# Designing a minibinder for a DUF433 domain-containing protein

This site on a DUF433 domain-containing protein poses a problem of mixed chemistry. Its mostly helical surface sets leucines and aromatic rings beside acidic and basic side chains, so a binder must cover greasy patches while accommodating the charges around them.

The target sequence is: MREDLLKRIETNPKVMLGKPVIRGTRLTVEIILEKLSSGMTPEEIQMEYPFIQADDIRAALLYASEFLSLTGEYTIN

The starting design, a 91-residue minibinder, is: SNFFNFDEDFLKRLYKGVKKMAKSENDEEALLDYAALFEVIARYIKKHKSKSKKLKKLLKDVYDDVKELSKKIDNEFAKEVLEEIEKLLNQ

This is the structural model for those sequences.
Amino acid sequence: MREDLLKRIETNPKVMLGKPVIRGTRLTVEIILEKLSSGMTPEEIQMEYPFIQADDIRAALLYASEFLSLTGEYTIN
Amino acid sequence: SNFFNFDEDFLKRLYKGVKKMAKSENDEEALLDYAALFEVIARYIKKHKSKSKKLKKLLKDVYDDVKELSKKIDNEFAKEVLEEIEKLLNQ
């Protein structure tokens, strides 16, 4: 469930400078979260980016929580 | 990278976006969205060791929304999410 959603996100140094993107695309997690926080509905986001699915938006949210957890766990001197 | 430079105002705006997203989805999908949002807020609090009243109020808003969803669905996951929010609120 959680792991299945996270598989929708990939990082590749050759794609968007390694920023996390929806797998197979150049659409960054950052852009999705900015659109969502600006008040766009999932429908409106998908109209702007017709190649993504609702689960991709959910995956972006979940990735943000993982990123915060990882930086907290790996920021050891 | 500046990608994950969240602040409390961003988290509040994200909550409003997630709430709008949840209204356009079925109840089980809405629950997953709120659970993901809760994890973002919880990890932000842990990372920054925050005692913010604004974040505590935001958690209560999420709790109330999940509680309303749980009345519509008899779902063990909803009960687990509520318990985790309560634990964080009581710290």

Every structure and outcome here comes from computation, with no affinity measured. Each round mutates the binder and compares the result with the running best, initially the starting design.

## Helix 1 and the surface around target S37

What does F10E do in the opening round? The binder's F10 rests against target L33 and S37.

The calculation disfavors it, and the variant has no reliable placement on the target. Glutamate probably cannot replace the ring's nonpolar cover over L33, and burying its charge would be costly. F10 stays.

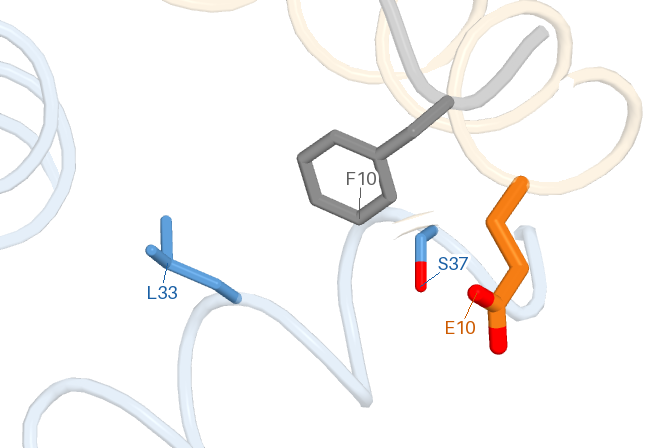
F10E beside target L33 and S37, with the old side chain in gray, the new one in orange and target residues in blue. Dashes in these pictures mark polar contacts in a single prediction; some don't hold up in repeat predictions, and the text doesn't count them.

How does R13Q fare? The binder's R13, about a turn further along, also touches target S37.

The modelled interface deteriorates, leaving the binding geometry uncertain, so R13 is kept. Arginine's reach or charge may matter, although this modest contact does not fully explain the loss.

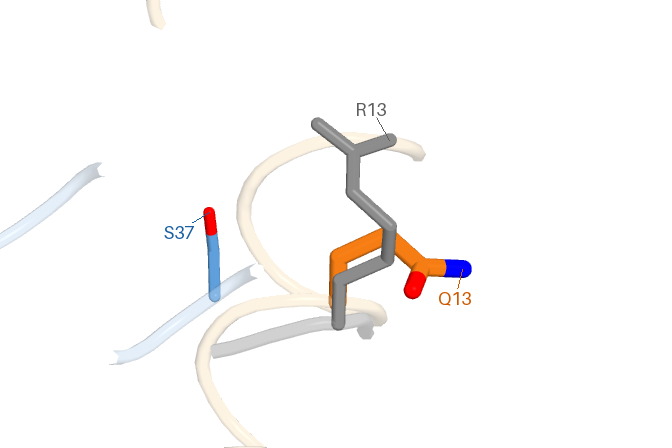
R13Q with target S37.

## Helix 2 and the N-terminal loop

What follows from Y44I? The binder's Y44, on helix 2, only grazes target L68.

The mutation is expected to hurt, and the model cannot settle on a complex. So faint a contact offers little explanation, though the ring might support the binder's own fold. Y44 remains.

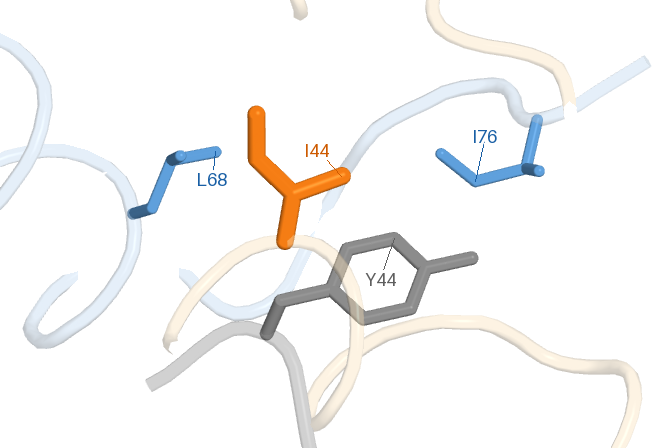
Y44I with target L68 and I76.

What is the effect of F3Y? In the binder's N-terminal loop, F3 lies against target P20, V29 and E30.

The prediction is essentially unchanged, and the mutation is set aside. Y3 hydrogen-bonds to the backbone of target G18 and touches G18, K19, P20 and F67, while binder E39 comes near the like-charged target E66. The new contacts may simply offset those given up.

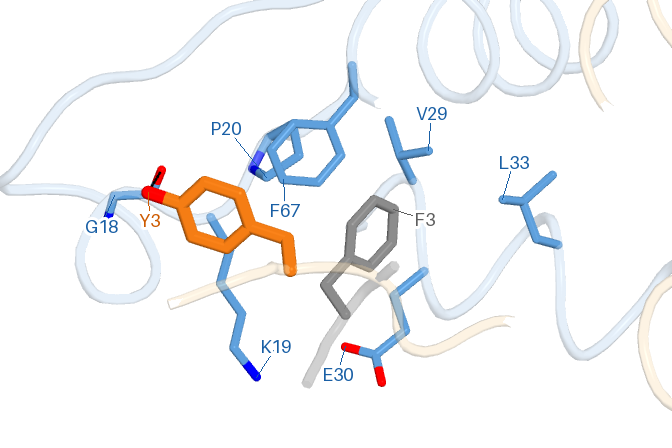
F3Y among target G18, K19, P20, V29, E30, L33 and F67.

How does the model respond to V40I? The binder's V40 meets target A64 and S65.

The modelled interface improves greatly, and this design becomes the running best. I40 has the same partners, and its extra carbon plausibly fills the space over these small residues more snugly.

Other contacts adjust too. Binder F10 gains target E34, binder D33 gains target L61, and binder E29 approaches the acidic target D55. Meanwhile, binder F6 loses target A64, binder L14 loses target L61, and binder E39 gives up its salt bridge to target R2.

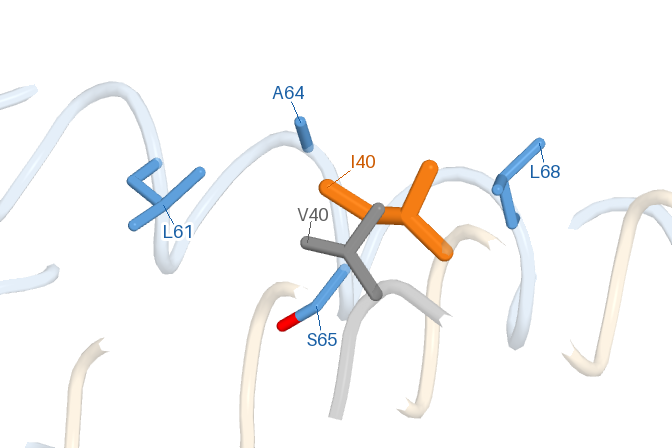
V40I with target L61, A64, S65 and L68.

## Contacts from target L36 to S65

What happens when F4Y, L14K and G17W come together? The binder's F4 contacts target V29, L33 and A64, its L14 meets target L36, and its G17 just brushes that same leucine.

By the model, this variant is far less likely to bind. It finds no convincing arrangement and is dropped. A hydroxyl or charge in nonpolar surroundings could be responsible, as could tryptophan crowding a glycine's space, but the round cannot separate them.

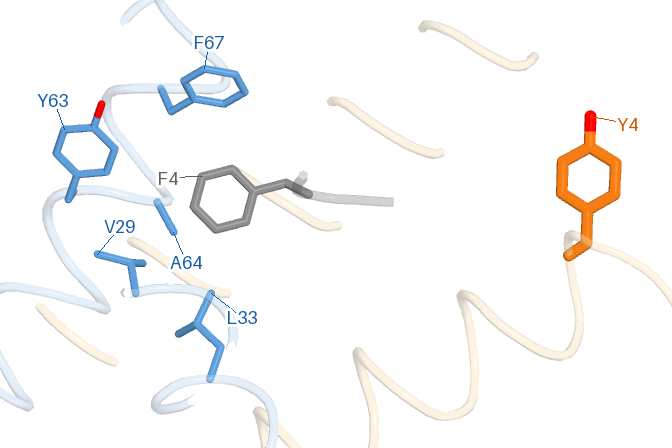
F4Y, with the variant overlaid on the earlier design's pose, near target V29, L33, Y63, A64 and F67.

Where does E39Y lead? In the running best, binder E39 makes only glancing contact with target S65.

The calculation strongly disfavors it and yields no trustworthy complex, so E39 stays. The old contact hardly accounts for this. A rigid ring may be poorly suited to the polar surroundings near target R2 and E66.

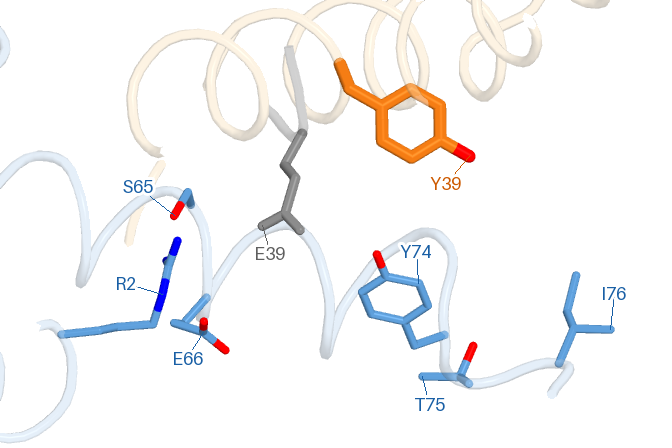
E39Y with target R2, S65, E66, Y74, T75 and I76.

What comes of combining F3Y, F10L and I40E? The binder's F3 touches target P20, its F10 covers target L33, E34 and S37, and its I40 sits on target A64 and S65.

The modelled interface deteriorates sharply, with no dependable docking, and the set is discarded. Since F3Y alone was neutral earlier, suspicion falls on the smaller side chain at 10 and the charge at 40, though neither is isolated.

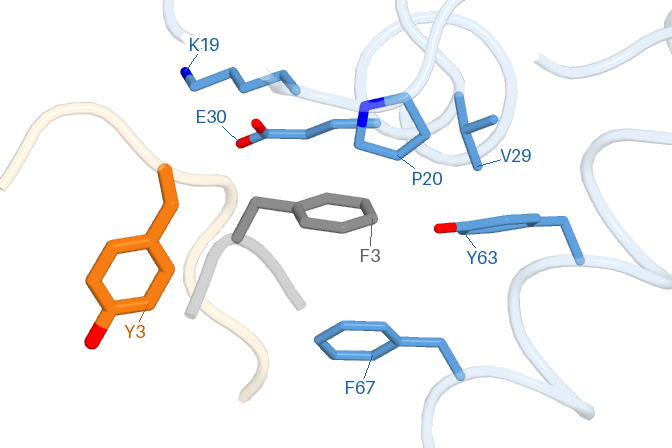
F3Y, with the variant superimposed on the earlier design's pose, near target K19, P20, V29, E30, Y63 and F67.

What does E39V bring? Again the binder's E39 begins at the very edge of target S65.

It is expected to hurt badly, and the binder's placement becomes unresolved. E39 is retained. Valine and tyrosine differ in size but both remove a flexible, charged side chain, which suggests that bulk alone is not the trouble.

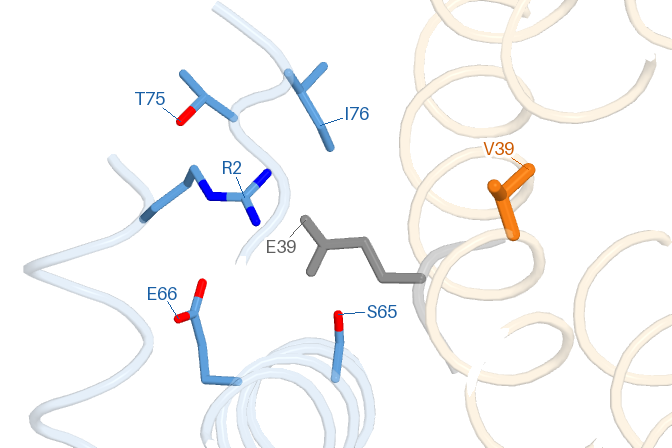
E39V with target R2, S65, E66, T75 and I76.

## The rim of the interface and beyond

How do F3Y, S24K and R43Y perform together? The binder's F3 touches target P20, its S24 skims target E43, and its R43 lies along target L68, S69 and Y74.

The calculation favors the combination, and all three mutations enter the running best. The binder shifts on the target. Y3 hydrogen-bonds to the backbone of target G18 and contacts K19, P20 and F67. K24 forms a salt bridge with target E43, while Y43 rests on target L68 and G72. Both the charge pair and the ring against leucine are plausible contributors, but no single mutation can claim the gain.

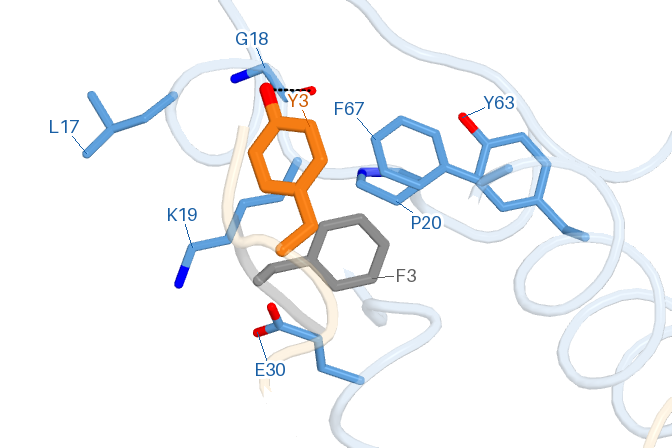
F3Y with target L17, G18, K19, P20, E30, Y63 and F67.

What is the result of E39K? The binder's E39 now lightly touches target S65 and S69.

The model sees little difference, so E39 stays. K39 contacts target S65 and forms a salt bridge with target E66, but also approaches the positive target R2. Attraction and repulsion may cancel. Alongside tyrosine and valine, tested on an earlier design, this suggests that a long, charged side chain matters more here than the sign of its charge.

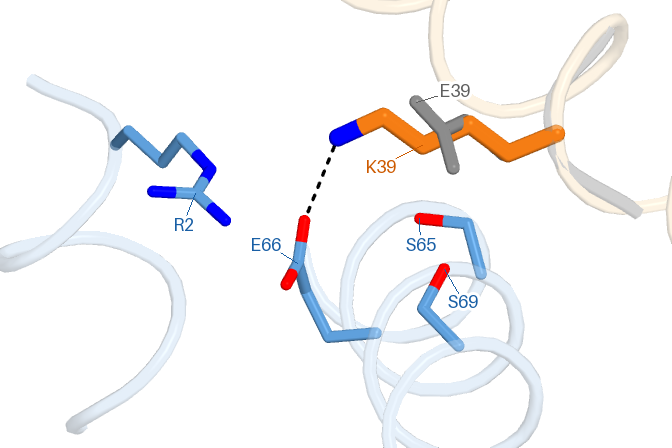
E39K with target R2, S65, E66 and S69.

What does the calculation make of D61K? The binder's D61, on helix 3, has no lasting contact with the target.

Predicted binding holds level, and the mutation is not adopted. K61 also stays clear of the target, probably too far away for the charge reversal to matter.

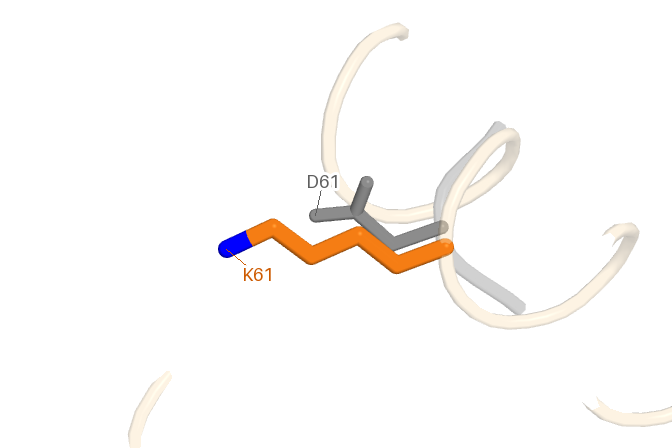
D61K, with no target residue near enough to draw.

How does N26S turn out? The binder's N26 occupies the loop between helices 1 and 2, without a consistent target partner.

The modelled interface neither improves nor deteriorates appreciably, and N26 is kept. S26 has no regular partner either, although binder E29 gains a backbone hydrogen bond with target R58. Either small polar residue seems acceptable in this loop.

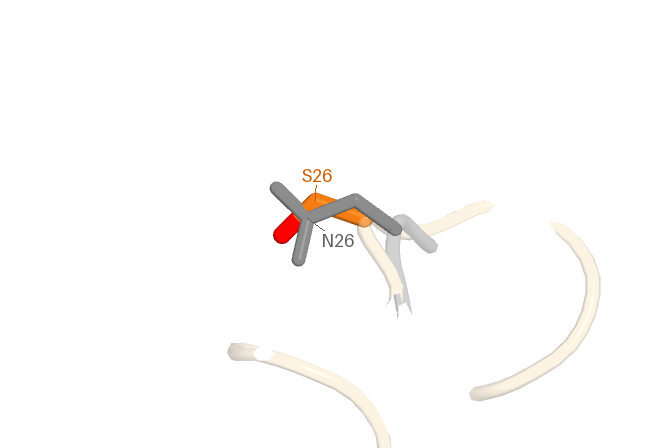
N26S, with no target residue in drawing range.

What do K24S, I40T and Y43R do as a group? The binder's K24 pairs with target E43, its I40 contacts target A64, S65 and L68, and its Y43 meets target L68 and G72.

The variant is much less likely to bind, by the model, and is abandoned without a credible bound structure. Two of its mutations restore residues present when V40I was favored, which points toward the smaller, more polar threonine at 40. The lost salt bridge and ring may contribute as well.

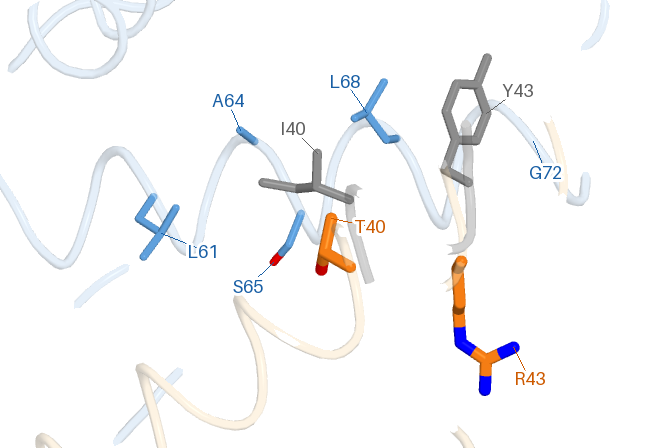
I40T and Y43R, with the variant laid over the earlier design's pose, near target L61, A64, S65, L68 and G72.

## Around target R58

What changes with E29M? The binder's E29 leans on target R58 and lies close to the similarly charged target D55.

This mutation is expected to hurt and is not carried forward. M29 still touches R58, while binder M21 loses target L36. Negative charge near the arginine may be worth more than relief from repulsion by D55.

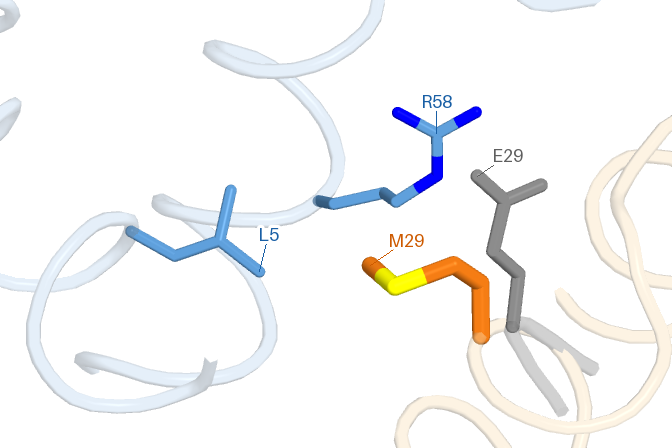
E29M with target L5 and R58.

What is the outcome of L32E? In the running best, binder L32 rests against target R2.

The modelled interface improves, making this the new running best. E32 forms a salt bridge with target R58, and binder E29 gains one too, although binder F6 loses target L68. An acid probably complements this basic patch better than leucine does.

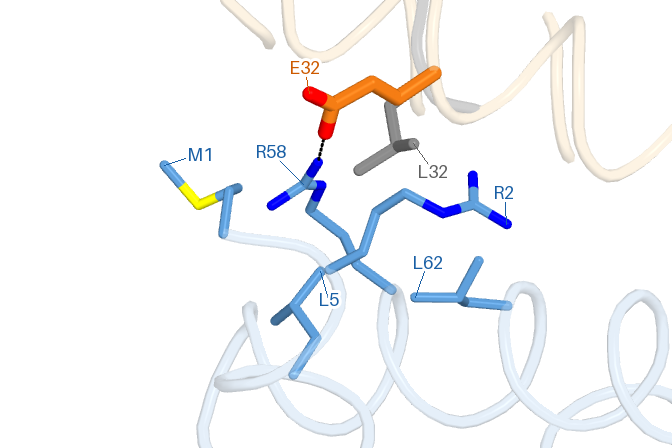
L32E with target M1, R2, L5, R58 and L62.

## What the target asks of a binder

The best design overall carries F3Y, S24K, L32E, V40I and R43Y. The calculation favors it over the start by a wide margin and predicts its interface with confidence.

Its sequence is: SNYFNFDEDFLKRLYKGVKKMAKKENDEEALEDYAALFEIIAYYIKKHKSKSKKLKKLLKDVYDDVKELSKKIDNEFAKEVLEEIEKLLNQ

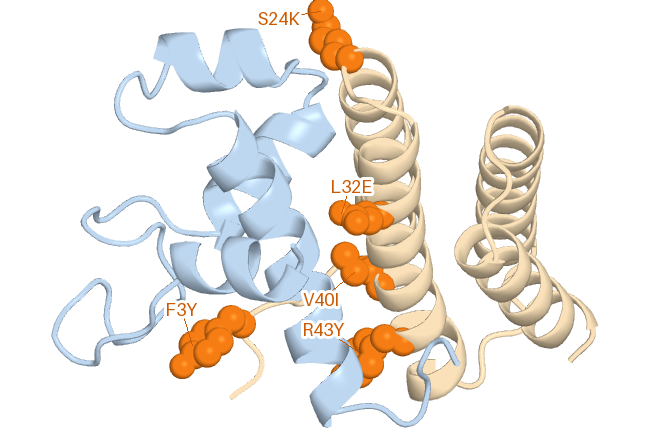
The final complex, with the target in pale blue, the binder in pale orange and side chains that differ from the start as orange spheres.

The predictions favor a nonpolar core, with isoleucine at binder position 40 over target A64, S65 and L68, and phenylalanine at 10 over target L33. Binder F4, L14, V18, M21 and A36 extend this cover, though none was tested alone. Position 3 accepts phenylalanine or tyrosine.

Around that core, they favor matched charges: binder E25, E29, E32 and D33 around target R58, and, as part of a combined gain, binder K24 opposite target E43 with binder Y43 against target L68. They also favor keeping binder R13, Y44 and a long, charged residue at 39.

The substitutions to avoid, by the model, are an acid at binder position 10, methionine at 29, tyrosine or valine at 39 and, on less direct evidence, polar side chains at 40.